# Side-chain swaps in a minibinder against a bacterial DUF1971 domain-containing protein

The target was a bacterial DUF1971 domain-containing protein.

Target sequence: MVLPYCSTPIFDEVTLPAALRSEHHTKAGVWGVIRVIEGRLKLTYLDPASEVILTPERSGLVLPEQPHFVEPLGAMRMQVDFYDQQPSL

Starting binder sequence: QAELRRAARRYLREAREMKRELEELGYSGDSPDIPEMARIYLGAEMLENLVLAAIREGFSERLLARAERYMEEVFPRLRREYERALRRRRQ

Predicted structure:
Amino acid sequence: MVLPYCSTPIFDEVTLPAALRSEHHTKAGVWGVIRVIEGRLKLTYLDPASEVILTPERSGLVLPEQPHFVEPLGAMRMQVDFYDQQPSL
Amino acid sequence: QAELRRAARRYLREAREMKRELEELGYSGDSPDIPEMARIYLGAEMLENLVLAAIREGFSERLLARAERYMEEVFPRLRREYERALRRRRQ
């Protein structure tokens, strides 16, 4: 089982950092898994452009150096897990 | 309301000071490379975001109460983790 080396605090629509709401990316060799605990979160990828609605039943995978950002769709709670090897979804 | 404004300024200063110290060491909240310092940075940013949201809502008592609980229950642990991480880095 692949385990994350680091996770963010649990954020809600009030506490979600501005940096995550604007275009950013992980470093080379770092994957992210965006997990929604409650509510809905829109994940937007920029290259290529696409979007997906995340829910407790649907996490979002971020590849190393993949530009993206997130937007709360109302009240929500979420957390990001970071991996130094490709995680299993 | 002067009391709420003083509390907000105090909490904001604490969060920003922690973030500034970590930024001087090269850390940020958008690319966590070292778990302890990245987690501490994001924890300080949570406090900052709560206080900023409270200010935007006219020094919301509800949001400042959340910030106060965070200052009392979580932030001391983050500060201890930060100090511990600094000691390890100096080795």

All structures and outcomes described here are predictions from a structural model, and none was verified by measurement.

## Helix 2 and its surroundings

The first design carried the binder swaps N49T/R66H. N49, on helix 2, had rested against target T15 and hydrogen-bonded to its backbone, while R66, on helix 3, had formed a salt bridge with target D12. The modelled interaction got weaker, and the starting binder remained the parent sequence. No reliable pose emerged; the shorter side chains may have failed to reach their partners, though neither swap was tested alone.

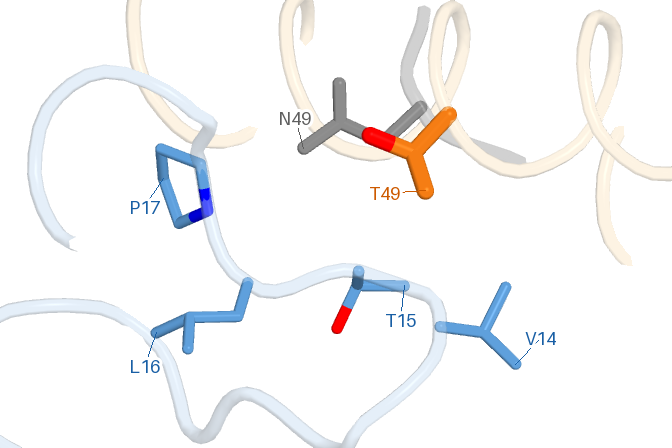
N49T laid onto the earlier pose, with the old side chain gray, the new one orange and target V14, T15, L16 and P17 blue. Dashes in these pictures mark polar contacts in a single prediction; the description keeps to bonds found in a majority of the models.

A7L changed a helix 1 alanine that had no lasting contact with the target. The prediction was essentially unchanged, and the swap was not kept. The leucine found no partner on the target either.

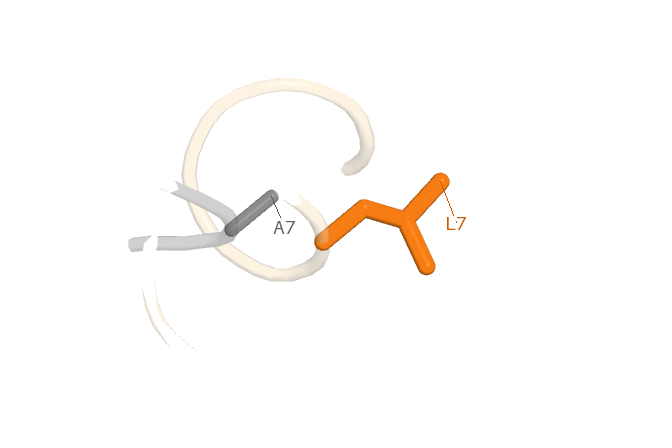
A7L, with no target residue close enough to draw.

In P35I/E45W, the original proline had grazed target C6 and the glutamate had lain against target P17. The design came out behind in the prediction and was dropped. Its placement was uncertain, but either the bulk of tryptophan or the loss of proline's backbone restraint could have been responsible.

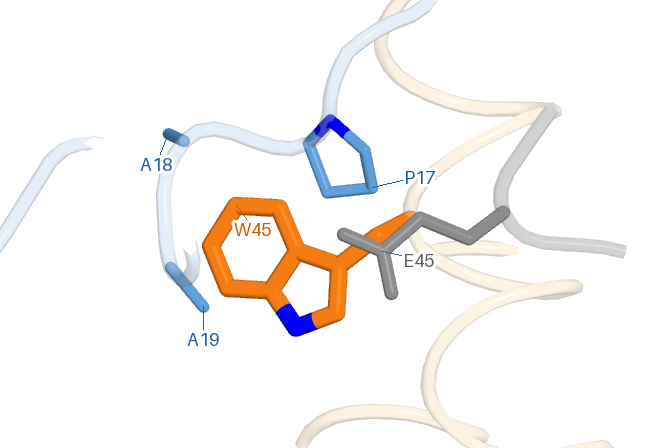
E45W beside target P17, A18 and A19.

D30S/M46A replaced a loop aspartate that had brushed target A19 and H24, and a helix 2 methionine that had pressed against target P9, F11 and T15. The predicted effect was large and positive, and this became the parent sequence. S30 kept the same faint contacts, while A46 met target F11 and T15. The smaller residue at 46 may have let the helix settle more closely, although the two swaps were not separated.

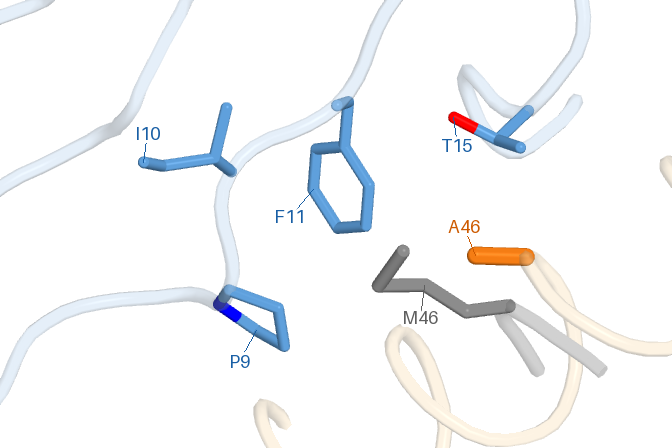
M46A with target P9, I10, F11 and T15.

## Position 42 and the flanking helices

L42I altered a helix 2 leucine that, in the new parent sequence, sat against target P17 and L20. The design was a far poorer predicted binder and was discarded. It could not be placed reliably. Isoleucine matches leucine in size but branches nearer the backbone, which suggested that shape mattered here.

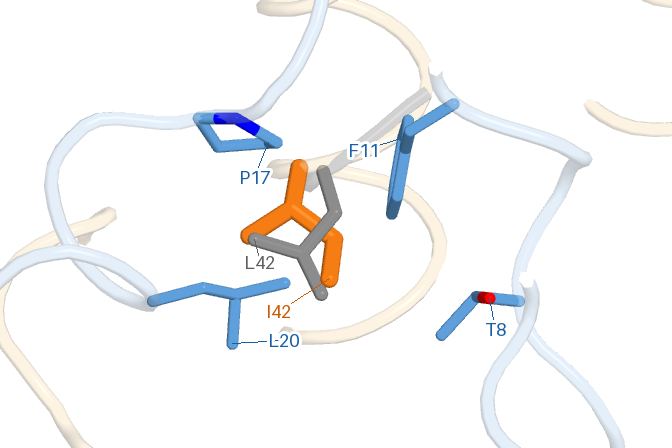
L42I among target T8, F11, P17 and L20.

M18L exchanged a helix 1 methionine with no stable target contact. It came out ahead in the prediction and was carried forward. L18 also stayed off the interface, so the contacts did not explain the gain.

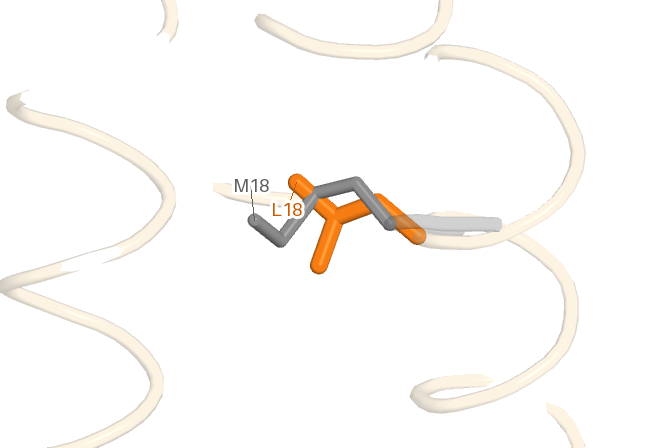
M18L, with no target residue within drawing range.

L42Y put an aromatic ring in place of the leucine touching target P17 and L20. The design scored below the parent sequence, and leucine stayed. Y42 additionally reached target F11 and A19, and binder P35 gained target F82, but binder R39 lost its packing against target T8. Accommodating the ring may have displaced the helix.

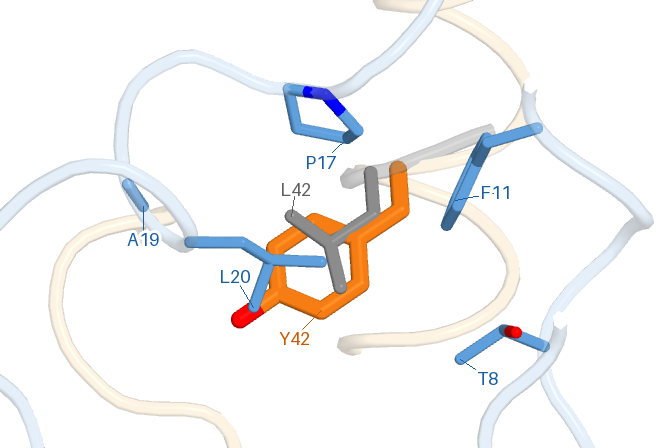
L42Y with target T8, F11, P17, A19 and L20.

A85E introduced a charge on helix 3, where alanine had made no persistent target contact. The modelled interaction got stronger, and the swap joined the parent sequence. E85 did not engage the target, but binder P35 now lay against target F82, so any benefit was probably indirect.

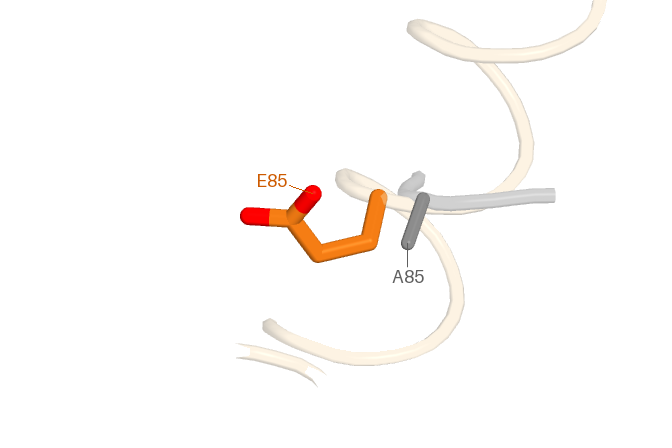
A85E, with no target residue near enough to show.

## Helix 2, the preceding loop and outlying positions

A46Q/A53V enlarged two helix 2 alanines, the first seated against target F11 and T15, the second just reaching target V14. The predicted effect was strongly negative, and neither swap was retained. No dependable pose was found. Crowding by glutamine would fit the earlier result with M46A, but valine could also have contributed.

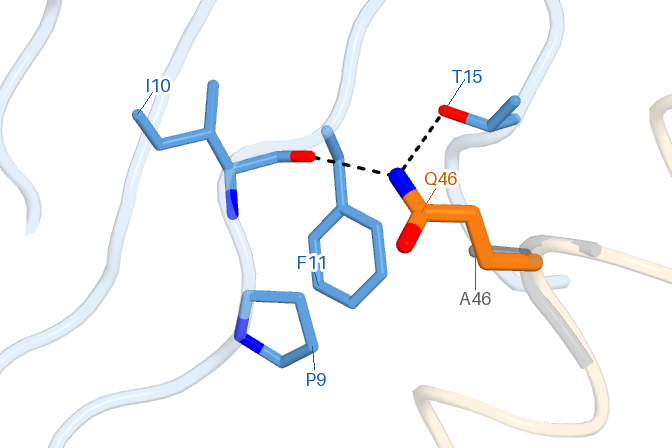
A46Q facing target P9, I10, F11 and T15.

L42F replaced the leucine against target P17 and L20 with phenylalanine. This design fell far behind in the prediction and was set aside. F42 kept both partners, but binder D33 lost its backbone hydrogen bond to target K27. The larger ring may have shifted the binder enough to disturb its loop.

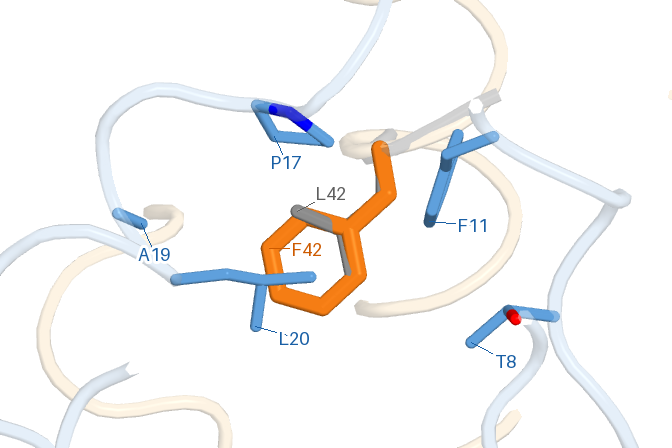
L42F among target T8, F11, P17, A19 and L20.

The next design combined A7L/E23R/I34S/R62E. Loop residue I34 had skimmed target K27, whereas the others, on helices 1 and 3, had no regular target contact. The result was a better predicted binder, and all four swaps were kept. None of the new residues held a target contact. However, binder P32 gained a backbone-to-backbone hydrogen bond with target K27 and binder V74 met target P9, while binder A46 lost target T15. Serine may have eased the loop into place, but only A7L had been tested alone, with little effect.

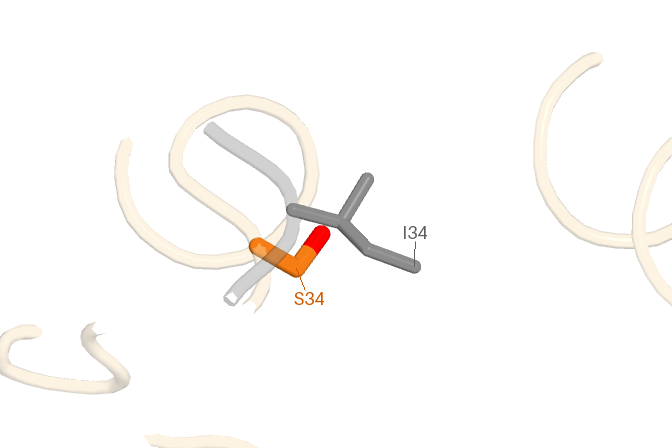
I34S, with no target residue close enough to appear.

## The surface opposite target F11 and P17

L42V shortened the side chain lying against target P17 and L20. The modelled interaction got much weaker, so the parent sequence stood. V42 touched target F11 and P17 but not L20. Binder P35 traded target F82 for K27, binder R39 and A46 gained packing against target S7 and T15 respectively, and binder P32 lost target T26. Valine was probably too short to fill leucine's place without a wider rearrangement.

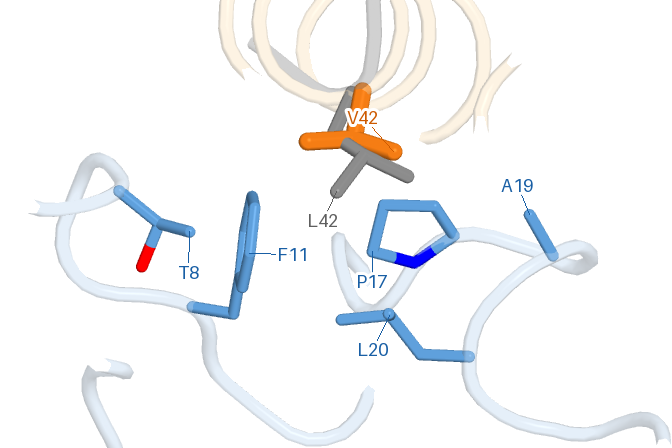
L42V with target T8, F11, P17, A19 and L20.

A46N changed only the alanine resting on target F11. It scored far below the parent sequence and was not adopted. The model gave no trustworthy pose. A larger, polar amide likely suited this close approach to an aromatic ring less well than a methyl group did.

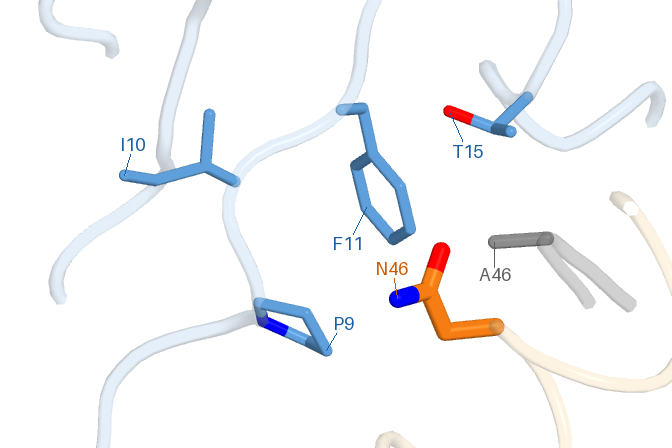
A46N beside target P9, I10, F11 and T15.

L42K placed lysine where leucine had contacted target P17 and L20. Predicted binding was far poorer, and the swap was rejected. The pose was unresolved, plausibly because burying a charge between nonpolar side chains is costly.

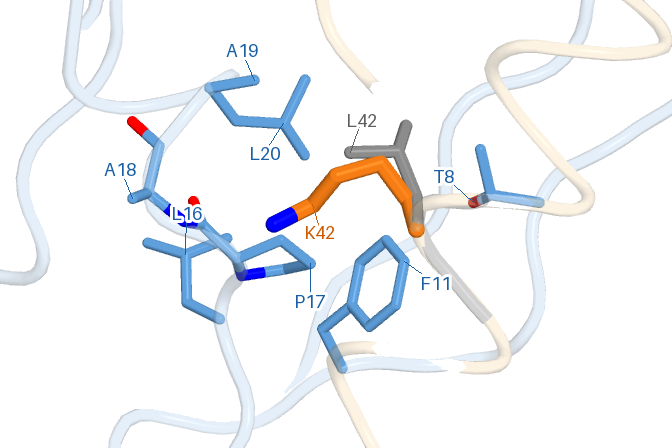
L42K laid onto the earlier pose, near target T8, F11 and L16 through L20.

L42Y/V74W brought aromatic rings to the leucine facing target P17 and L20 and the helix 3 valine facing target P9. The pair came out far behind in the prediction and was dropped. Those contacts persisted, Y42 added target F11, and binder A46 regained target T15. Tyrosine had already been unfavorable alone and may again have fitted poorly; tryptophan's share was unknown.

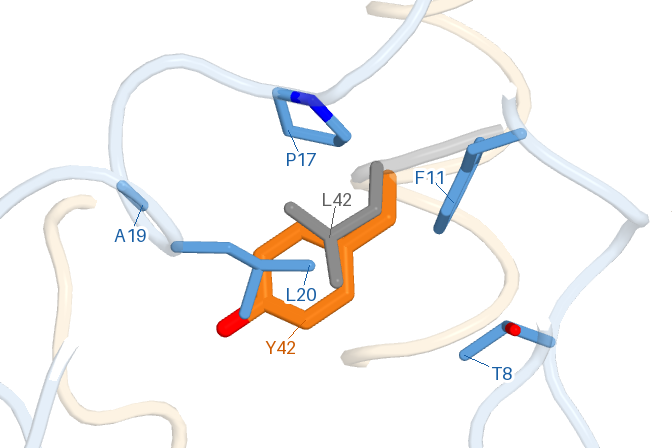
L42Y in the paired design, with target T8, F11, P17, A19 and L20.

## The binder loop and neighboring helical contacts

S34I/Y70W restored isoleucine at a loop serine with no settled target contact and enlarged a helix 3 tyrosine that had lightly touched target P9. The predicted effect was large and negative, leaving the parent sequence in place. I34 met target F82, W70 lay against target P9 and binder A46 regained target T15. Meanwhile, binder P32 lost target T26, and both P32 and D33 lost their backbone hydrogen bonds to target K27. The new packing apparently did not repay these losses, consistent with a preference for serine at 34, though neither swap was isolated.

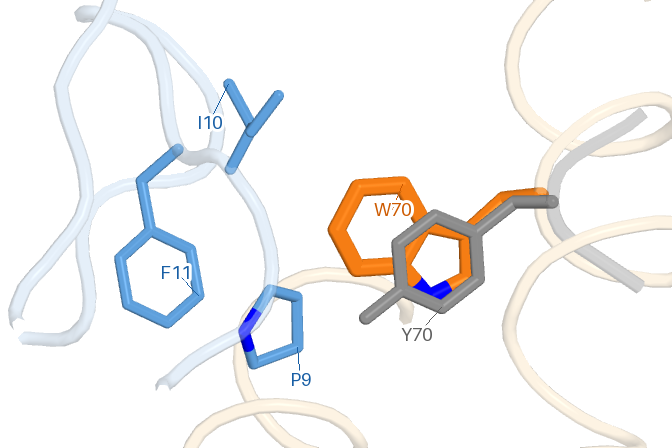
Y70W near target P9, I10 and F11.

In S30E/L42I/A46N/L50K, the serine had grazed target A19, H24 and H25, while L42 had contacted target P17 and L20, A46 target F11, and L50 target T15. The design scored far below the parent sequence and was discarded. It had no well-defined pose. L42I and A46N had each been very unfavorable alone and probably sufficed, so little could be learned about the other swaps.

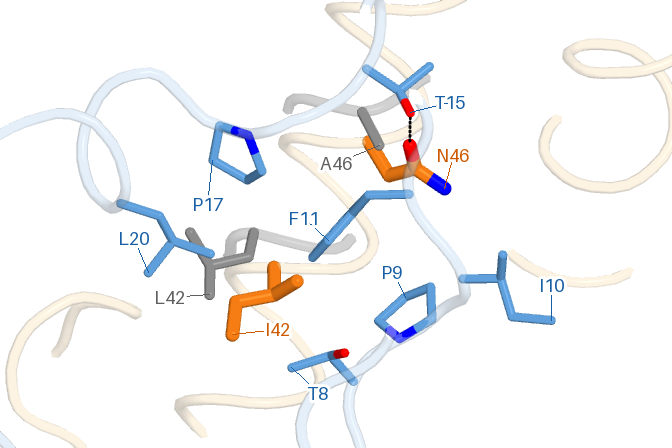
L42I/A46N with target T8 through F11, T15, P17 and L20.

P32Q replaced the loop proline that had rested against target H25 and T26 and shared a backbone hydrogen bond with target K27. The modelled interaction got weaker, and proline was retained. Q32 touched and hydrogen-bonded to target H25, but the T26 and K27 contacts disappeared. Proline's rigidity may have held the loop in position for backbone pairing.

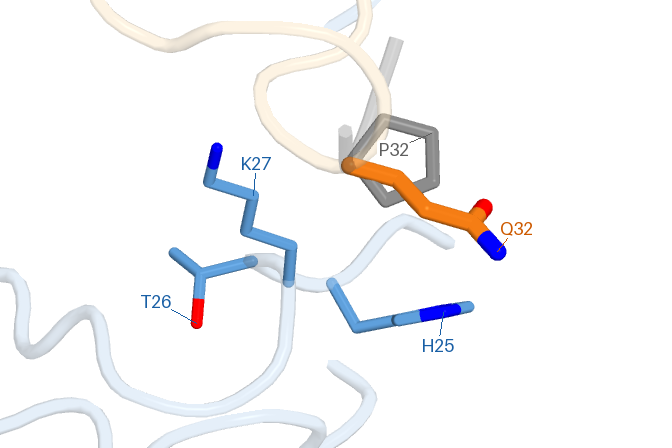
P32Q beside target H25, T26 and K27.

## The interface as a whole

The best design carried A7L/M18L/E23R/D30S/I34S/M46A/R62E/A85E. It was a far better predicted binder than the starting design, and its interface was modelled with confidence.

Final binder sequence: QAELRRLARRYLREARELKRELRELGYSGSSPDSPEMARIYLGAEALENLVLAAIREGFSEELLARAERYMEEVFPRLRREYERELRRRRQ

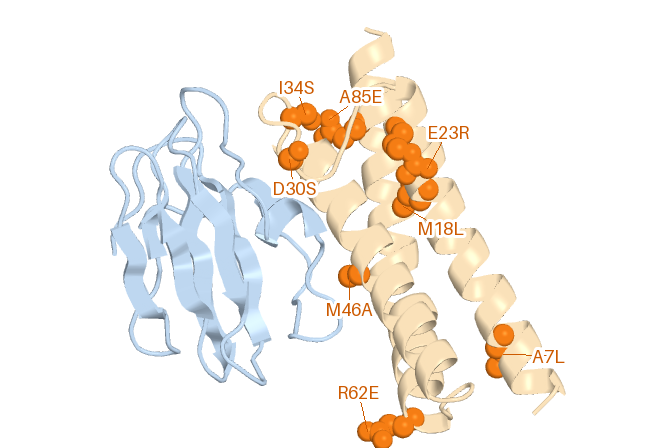
The final complex, with the target pale blue, the binder pale orange and side chains that differ from the start as orange spheres.

The predictions favored a closely fitted helix 2, with leucine at binder position 42 against target P17 and L20, and alanine at 46 against target F11. Nearby, binder N49 hydrogen-bonded to the backbone of target T15 and L16, binder E45 touched target P17 and bonded to the A18 backbone, and binder L50 lay against target T15. Earlier in the helix, P35 met target V30 and F82, E36 met target Y5, and R39 ran along target C6 to T8. Helix 3 supplied the R66 salt bridge to target D12 and the V74 contact with target P9. None of these supporting positions was tested singly.

In the binder loop, the predictions favored proline at 32 and, less certainly, serine at 34, preserving the backbone hydrogen bonds to target K27. They disfavored β-branched, aromatic or positively charged residues at 42 and larger or polar residues at 46. Extra contacts from bulkier side chains were no guarantee of stronger predicted binding, whereas some swaps away from the interface, M18L and A85E, helped for reasons that remained unclear.